The target is a MaoC/PaaZ C-terminal domain-containing protein from Bacillaceae.

Target sequence: MSPTSMISHRLIFSKQDIRDYAEVSGDFNPIHLSEKDAKRMGFKACLVHGMLVMGRIGAVCRAQLGIEAFIKDYDIRFQAPVYVESPYELELEMEGHELSFHLYSKAGSSVIKGKTKINTSRMEDHHEW

Starting nanobody, numbered sequentially like the target: EVQLVESGGGLVQAGGSLRLSCAASGSTSSILLMGWYRQAPGKQRVVVASIQNDGDPYYSNSVKGRFTISRDNAKNTVYLQMNSLKPEDTAVYYCWLYDGFSGNYWGQGTQVTVSS

Predicted complex (target, then binder):
Amino acid sequence: MSPTSMISHRLIFSKQDIRDYAEVSGDFNPIHLSEKDAKRMGFKACLVHGMLVMGRIGAVCRAQLGIEAFIKDYDIRFQAPVYVESPYELELEMEGHELSFHLYSKAGSSVIKGKTKINTSRMEDHHEW
Amino acid sequence: EVQLVESGGGLVQAGGSLRLSCAASGSTSSILLMGWYRQAPGKQRVVVASIQNDGDPYYSNSVKGRFTISRDNAKNTVYLQMNSLKPEDTAVYYCWLYDGFSGNYWGQGTQVTVSS
Repeated sequence: MSPTSMISHRLIFSKQDIRDYAEVSGDFNPIHLSEKDAKRMGFKACLVHGMLVMGRIGAVCRAQLGIEAFIKDYDIRFQAPVYVESPYELELEMEGHELSFHLYSKAGSSVIKGKTKINTSRMEDHHEW
Repeated sequence: EVQLVESGGGLVQAGGSLRLSCAASGSTSSILLMGWYRQAPGKQRVVVASIQNDGDPYYSNSVKGRFTISRDNAKNTVYLQMNSLKPEDTAVYYCWLYDGFSGNYWGQGTQVTVSS
């Protein structure tokens, strides 16, 4: 069907986002914080922490689709690094209780491909916390 | 949660060849780069070569033209073909990978010795 529920959302991770995440998580690996060290390891620039990327995707899902925070059964593949200060395009598609997400580089290359199952029955009327 | 098993090191005369291999096992669905570092006696560990999961390789200047890295994504295995070996290539060679989700993993290292 042509009108699938596909939402596009632009993502970019700043150097400040990375510093803030390093402080909160305790992950100060130089591959995220030093261009010199990232390049020595064969990367083009500093990498965004994988867990930060996933947290941002979760937040977009919540904000744009109303999807509950119970995203715990990820089927995720990181196909390329997510680089600091580079723009990305996140595509989301809901089909029943399954969310598909794809992160693309500006050039259109696939960076992350994933699916998760969402339990939406707990979001129905009269739910209590 | 990722394990690396290296093989292929040894003793070889200058001008000779060796082929290193390294297989990754465990949670391997997000491996972004695999490659090789080396550490010569008294020196820091430095990158030798790496290869992205799309097959795009990187080589340090000291090995470019002599070493070839390749990757078998179905087996999660990286290979380093080392030709025209020099005594300066003598080092412990470490398999390394970067997982996009969980980060860096290192092998135990394999010795390569190039005699004159």

All structures and outcomes described here are computed, and none has been measured in an experiment.

What does F101L/N104D do in the nanobody's CDR3?

Result: The variant is a better predicted binder and becomes the reference. Leu101 keeps the old phenylalanine's contacts with target Met51 and Phe78 but gives up Met54. Asn104 only grazed the target, whereas Asp104 hydrogen-bonds to its Asn29. CDR2 also engages: Ser50 and Gln52 bond to the backbone of target Met41 and Gly42, and Tyr58 meets target Arg40. Neither mutation can take the credit alone.

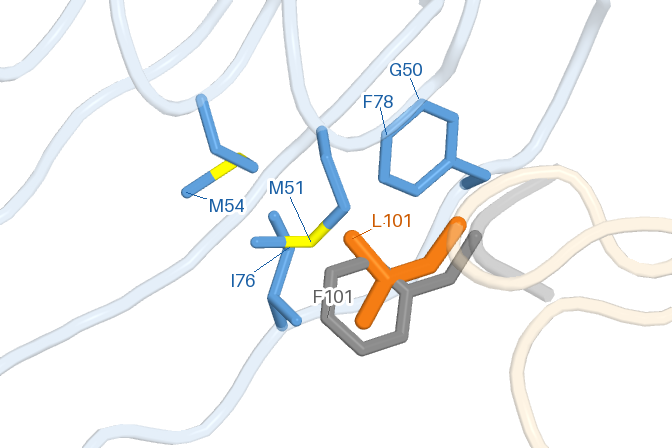
F101L near target Met51, Met54 and Phe78, with the old side chain gray, the new one orange and target residues blue. Only one of the repeated predictions is pictured each time, with dashes for its possible hydrogen bonds; the text counts only contacts that most of the models share.

How does G100M, also in CDR3, fare?

Result: It is far less likely to bind, by the model. Gly100 lies just within reach of target Gly50 and Phe78, and with methionine there the nanobody cannot be placed reliably. There may be no room for a large side chain.

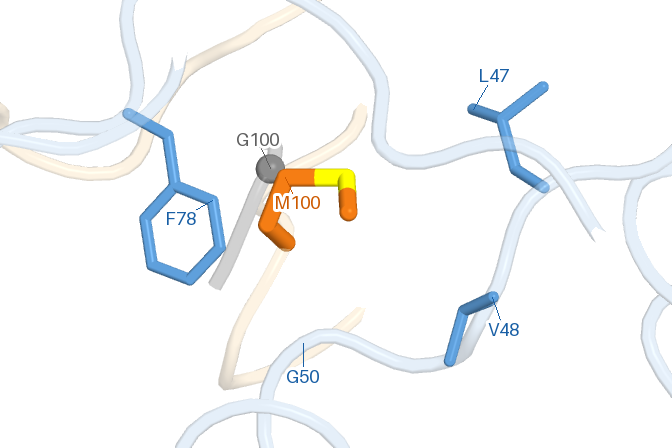
G100M with target Leu47, Gly50 and Phe78.

What happens with Q52R in CDR2?

Result: It is predicted to improve binding and joins the reference. Arginine preserves glutamine's hydrogen bond to the backbone of target Gly42, though it brings a positive charge near target Lys44. Nanobody Leu32 gains contact with target Phe43, while framework Tyr37 loses target Met41. A better fit around Phe43 may outweigh the repulsion.

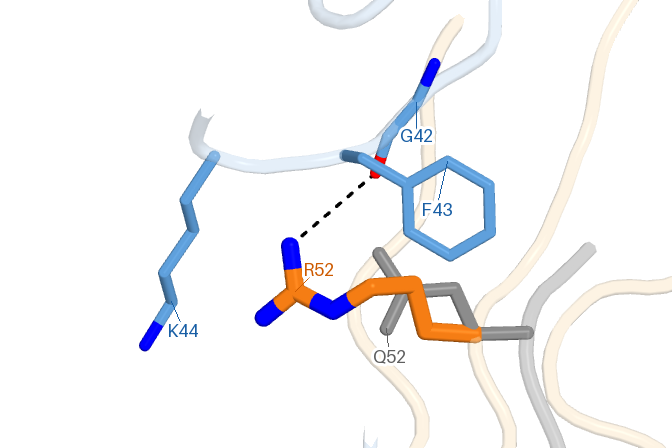
Q52R beside target Gly42, Phe43 and Lys44.

What about L33R/W96A, spanning CDR1 and CDR3?

Result: This variant underperforms badly in silico. Leu33 rested against target Phe43, and Arg33 reaches Met41 as well, but Ala96 loses tryptophan's hold on that methionine. The nanobody's Leu32 also leaves Phe43, and its Ser50 no longer bonds to Met41. Removing a broad ring and adding a charge could each be costly on this hydrophobic patch.

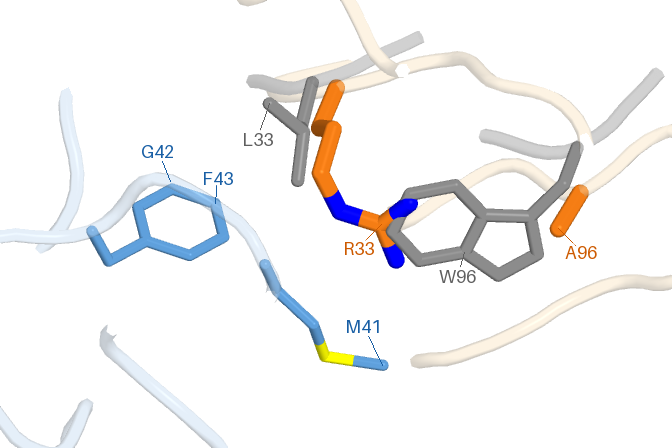
L33R/W96A with target Met41, Gly42 and Phe43.

How does L33Y/W96T compare at the same positions?

Result: It is a poorer predicted binder than the reference. Tyr33 touches target Met41 as well as Phe43, while Thr96 makes no lasting contact. Nanobody Tyr37 returns to Met41, Leu32 loses Phe43, and Arg52 is no longer near target Lys44. These uncharged replacements cost less than the previous pair, but both pairs suggest that Trp96 is hard to replace.

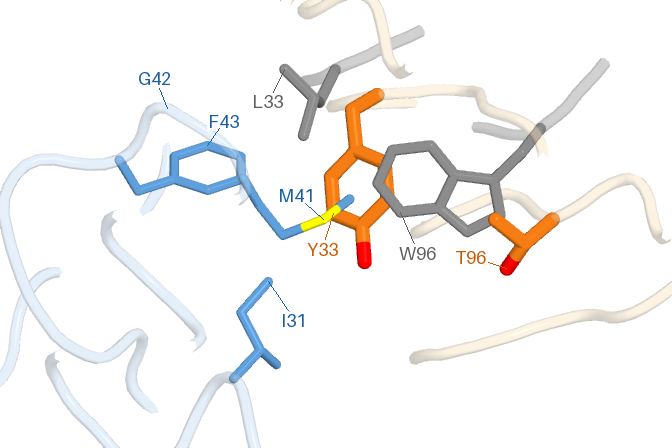
L33Y/W96T with target Met41 and Phe43.

What is the effect of L32R in CDR1?

Result: It is expected to be a much weaker binder. Leu32 nestles among target Phe43, Phe78, Ala80 and Pro81, and the arginine variant has no dependable docking position. Those nonpolar side chains probably offer a charge little compensation for leaving water.

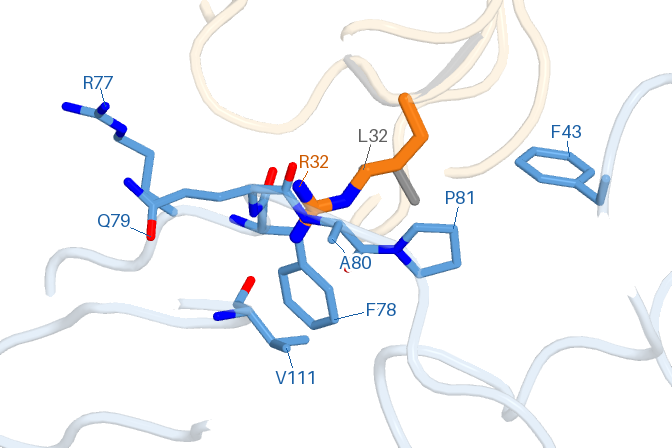
L32R laid onto the earlier design's pose, with target Phe43, Phe78, Ala80 and Pro81.

And S29F, a little earlier in CDR1?

Result: It is predicted to impair binding severely. Ser29 lies against target Arg77, and Phe29 instead hydrogen-bonds to that residue through its own backbone. Farther off, nanobody Leu32 loses target Phe43 and Ser50 loses its bond to target Met41. The bulky ring may shift how the whole nanobody sits.

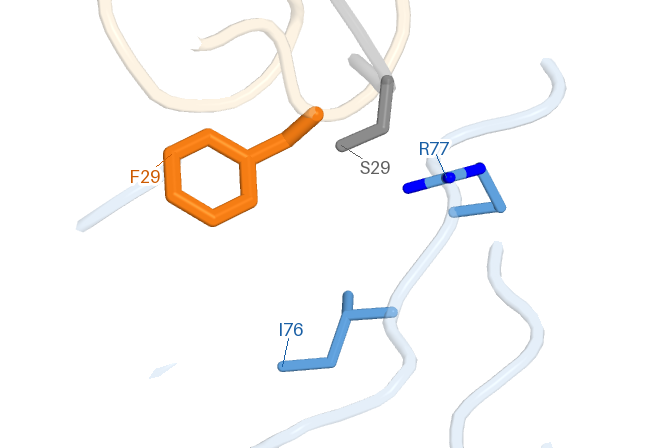
S29F near target Ile76 and Arg77, with the old binder laid onto the new pose.

What comes of R52K/L101F, in CDR2 and CDR3?

Result: The variant underperforms in silico. Lys52 keeps the bond to target Gly42 without arginine's closeness to Lys44, and Phe101 regains target Met54 alongside Met51 and Phe78. Yet the links from nanobody Leu32 to target Phe43 and from Ser50 to target Met41 disappear. Those losses may outweigh the local gains, though either mutation could be responsible.

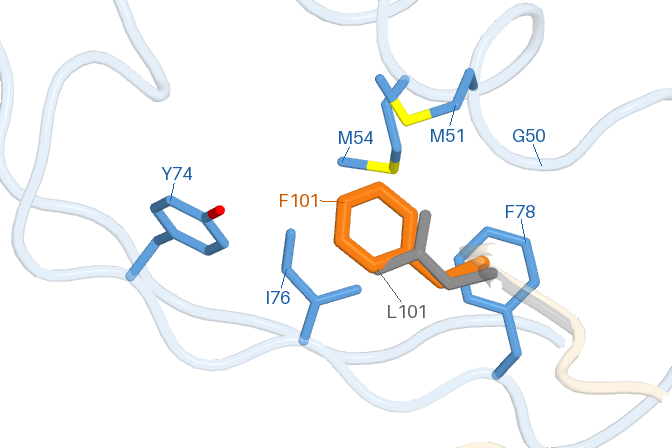
L101F with target Met51, Met54 and Phe78.

What does S30R/Y98G do across CDR1 and CDR3?

Result: It is a far poorer predicted binder, with no trustworthy placement on the target. In the reference, Ser30 touches target Phe78 and bonds to its backbone, while Tyr98 lies against target Ile31, Phe43 and Leu47. Stripping away that ring is a plausible cause, but the larger, charged Arg30 may contribute.

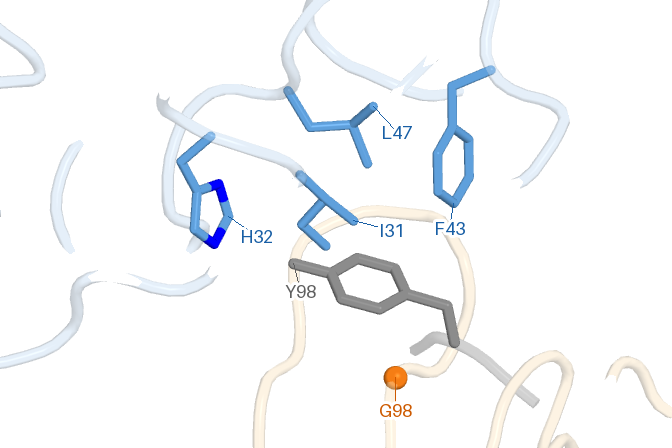
Y98G with target Ile31, His32, Phe43 and Leu47.

How does the CDR1 pair S29K/L32F fare?

Result: By the model, binding becomes much less likely, and the pose is uncertain. Lysine replaces a serine next to the positively charged target Arg77, and phenylalanine replaces the leucine between target Phe43 and Phe78. Repulsion at one site or crowding at the other could explain the drop.

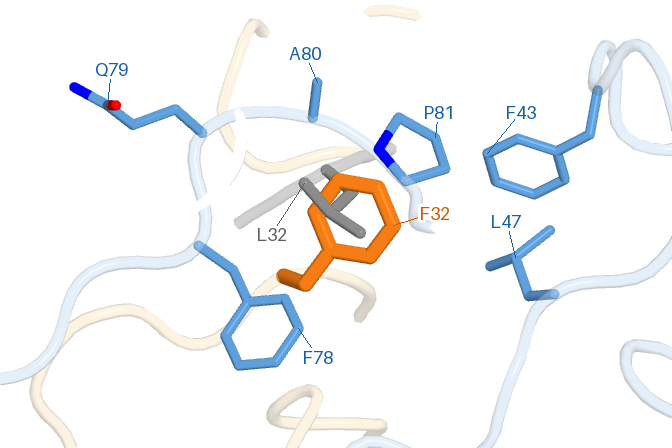
L32F among target Phe43, Phe78, Ala80 and Pro81.

What happens when CDR3 takes G100Y/L101H?

Result: The variant is expected to bind far more weakly, and no reliable complex emerges. Tyrosine adds bulk where Gly100 skimmed target Gly50 and Phe78, and histidine brings polarity where Leu101 met target Met51 and Phe78. The outcome echoes G100M and fits a shortage of space at position 100, although the histidine may share the blame.

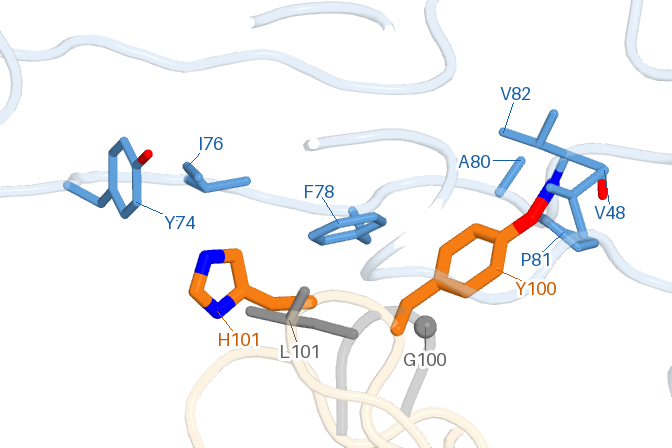
G100Y/L101H with target Val48, Tyr74, Ile76 and Phe78.

What about L33V/Y98K, in CDR1 and CDR3?

Result: It is predicted to impair binding sharply, leaving the nanobody's position unresolved. Both original residues touch target Phe43, and Tyr98 also covers target Ile31 and Leu47. Valine has a shorter reach than leucine, and lysine swaps a flat ring for a flexible, charged chain, so both probably suit this greasy surface less well.

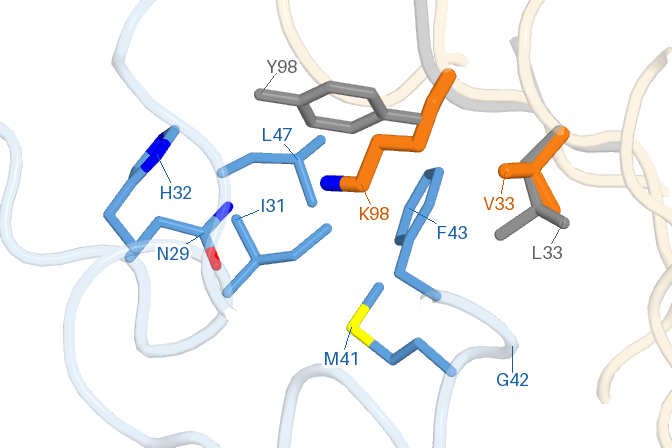
L33V/Y98K laid onto the earlier design's pose, with target Ile31, Phe43 and Leu47.

What does N53Q change in CDR2?

Result: It is a poorer predicted binder. Asn53 hydrogen-bonds to the backbone of target Gln79, whereas Gln53 merely leans on that residue, and nanobody Leu32 loses target Phe43. The amide is the same, so the extra methylene probably carries it out of bonding position.

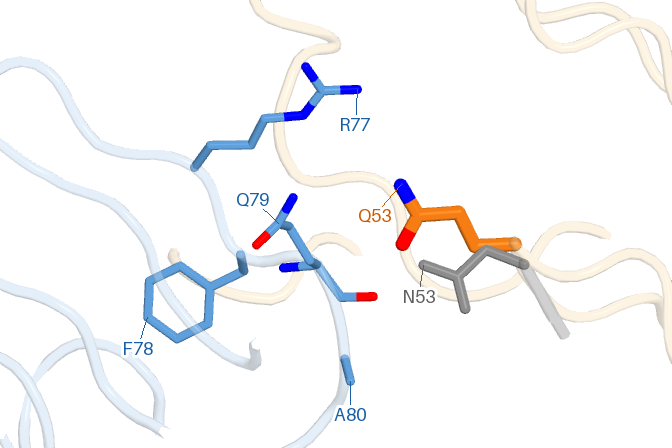
N53Q beside target Gln79 and Ala80.

How does L32I, an isomer swap in CDR1, compare?

Result: It underperforms the reference in silico. Ile32 retains target Phe78, Ala80 and Pro81 but trades Phe43 for Gln79. Nanobody Ser50 and Asn53 lose their bonds to the target backbone, and Arg52 is no longer close to target Lys44. Since the residue stays hydrophobic, shape appears to matter too: isoleucine branches nearer the backbone than leucine.

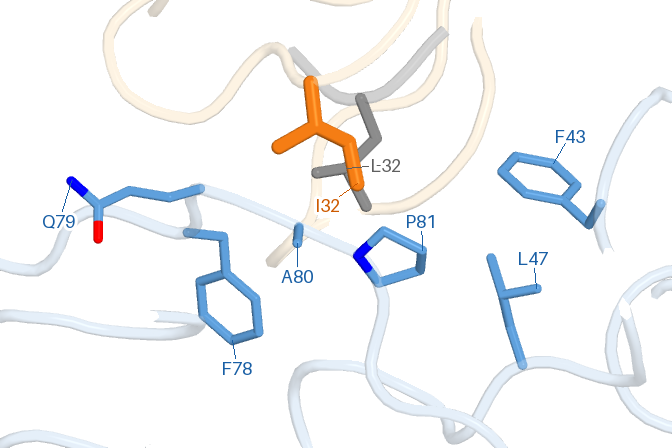
L32I with target Phe43, Phe78, Gln79 and Pro81.

What is the effect of Y58H/S102T, in CDR2 and CDR3?

Result: The variant is expected to be a stronger binder and becomes the reference. Tyr58 rested against target Arg40 and Gly42. His58 keeps the Gly42 contact and hydrogen-bonds to the backbone of Arg40, a job suited to its ring nitrogens. Neither serine nor threonine at position 102 touches the target consistently, so histidine is the likelier contributor, though it is not tested alone.

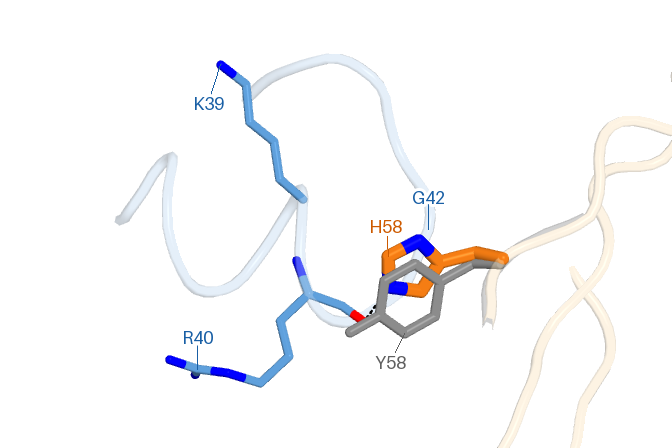
Y58H with target Lys39, Arg40 and Gly42.

What does S30G do in CDR1?

Result: Predicted binding is about unchanged, and the reference keeps Ser30. Glycine loses serine's hydrogen bond to the backbone of target Phe78 and only brushes Arg77 and Phe78. Nanobody Ser29, however, forms a backbone-to-backbone bond with Phe78, which may compensate.

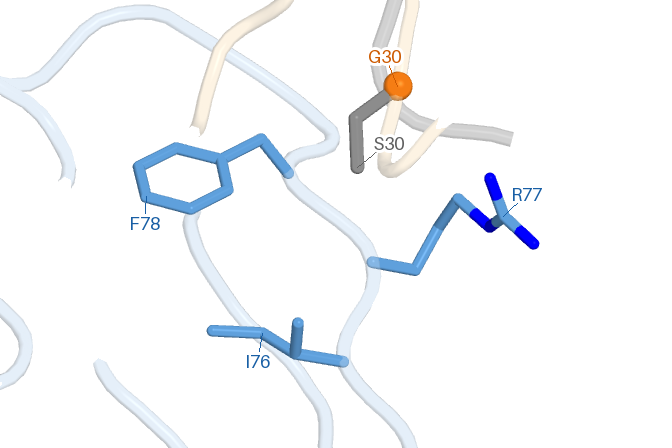
S30G alongside target Ile76, Arg77 and Phe78.

How does R52Y/L101Y, in CDR2 and CDR3, fare?

Result: It is far less likely to bind, by the model. Tyr52 keeps arginine's bond to target Gly42 and contact with Phe43, without the charge near Lys44. Tyr101 retains target Gly50, Met51 and Phe78, adds Met54, and hydrogen-bonds to Tyr74 and, backbone to backbone, to Met51. Nanobody Tyr37 regains target Met41, but Leu32 trades target Phe43 for Gln79, and Tyr98 loses a hydrogen bond that the reference makes to target His32. The contacts do not readily explain so large a drop.

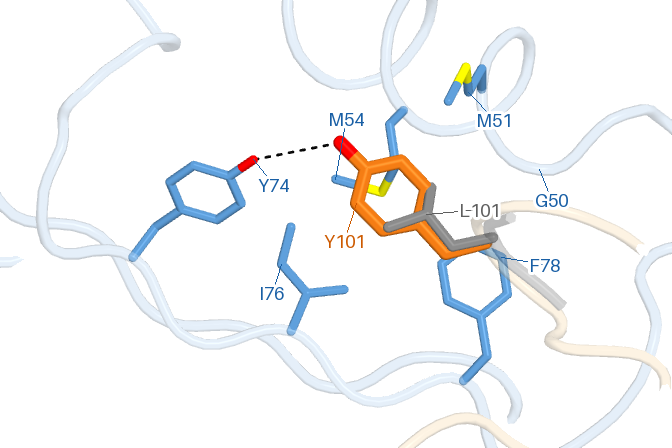
L101Y with target Gly50, Met51, Met54, Tyr74 and Phe78.

The best design overall carries Q52R/Y58H/F101L/S102T/N104D. It is a far better predicted binder than the starting nanobody, and its interface is modelled with confidence.

Final sequence: EVQLVESGGGLVQAGGSLRLSCAASGSTSSILLMGWYRQAPGKQRVVVASIRNDGDPHYSNSVKGRFTISRDNAKNTVYLQMNSLKPEDTAVYYCWLYDGLTGDYWGQGTQVTVSS

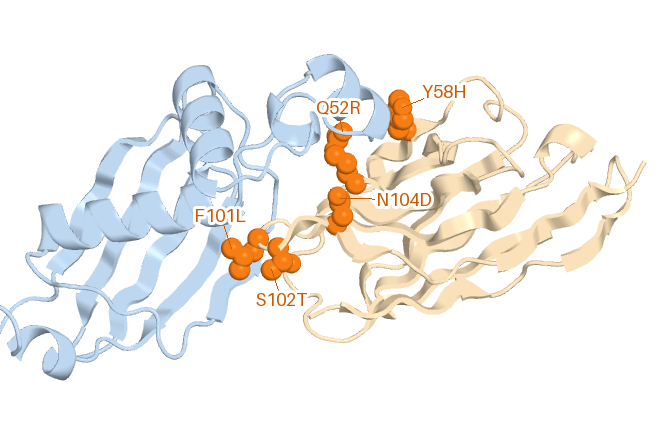
The whole final complex, with the target pale blue, the nanobody pale orange and the side chains that differ from the start as orange spheres.

What does this target want from a binder? The predictions favor close-fitting hydrophobic side chains around its Phe43 and Phe78. On the nanobody, that means Leu32 bridging the two, Leu33 against Phe43, and the Tyr98 ring covering target Ile31, Phe43 and Leu47 while bonding to His32. Trp96 meets target Met41, and Leu101 meets target Met51 and Phe78. Of these, only position 32 is varied alone, and it prefers leucine even to isoleucine.

Around that core, the predictions favor polar side chains that reach the target's backbone: Ser50 to Met41, Arg52 to Gly42, Asn53 to Gln79 and His58 to Arg40. Nanobody Asp104 adds a bond to target Asn29, and position 30 accepts serine or glycine beside target Phe78.

They disfavor bulk at nanobody positions 29 and 100, a positive charge at 32 and a longer amide at 53. Variants that remove Trp96 or Tyr98, or replace Leu101 with an aromatic residue, also fare worse, though always in company with another mutation. Extra contacts, or relief from the like charge near target Lys44, are no guarantee of better predicted binding, especially when nanobody Leu32 slips off target Phe43.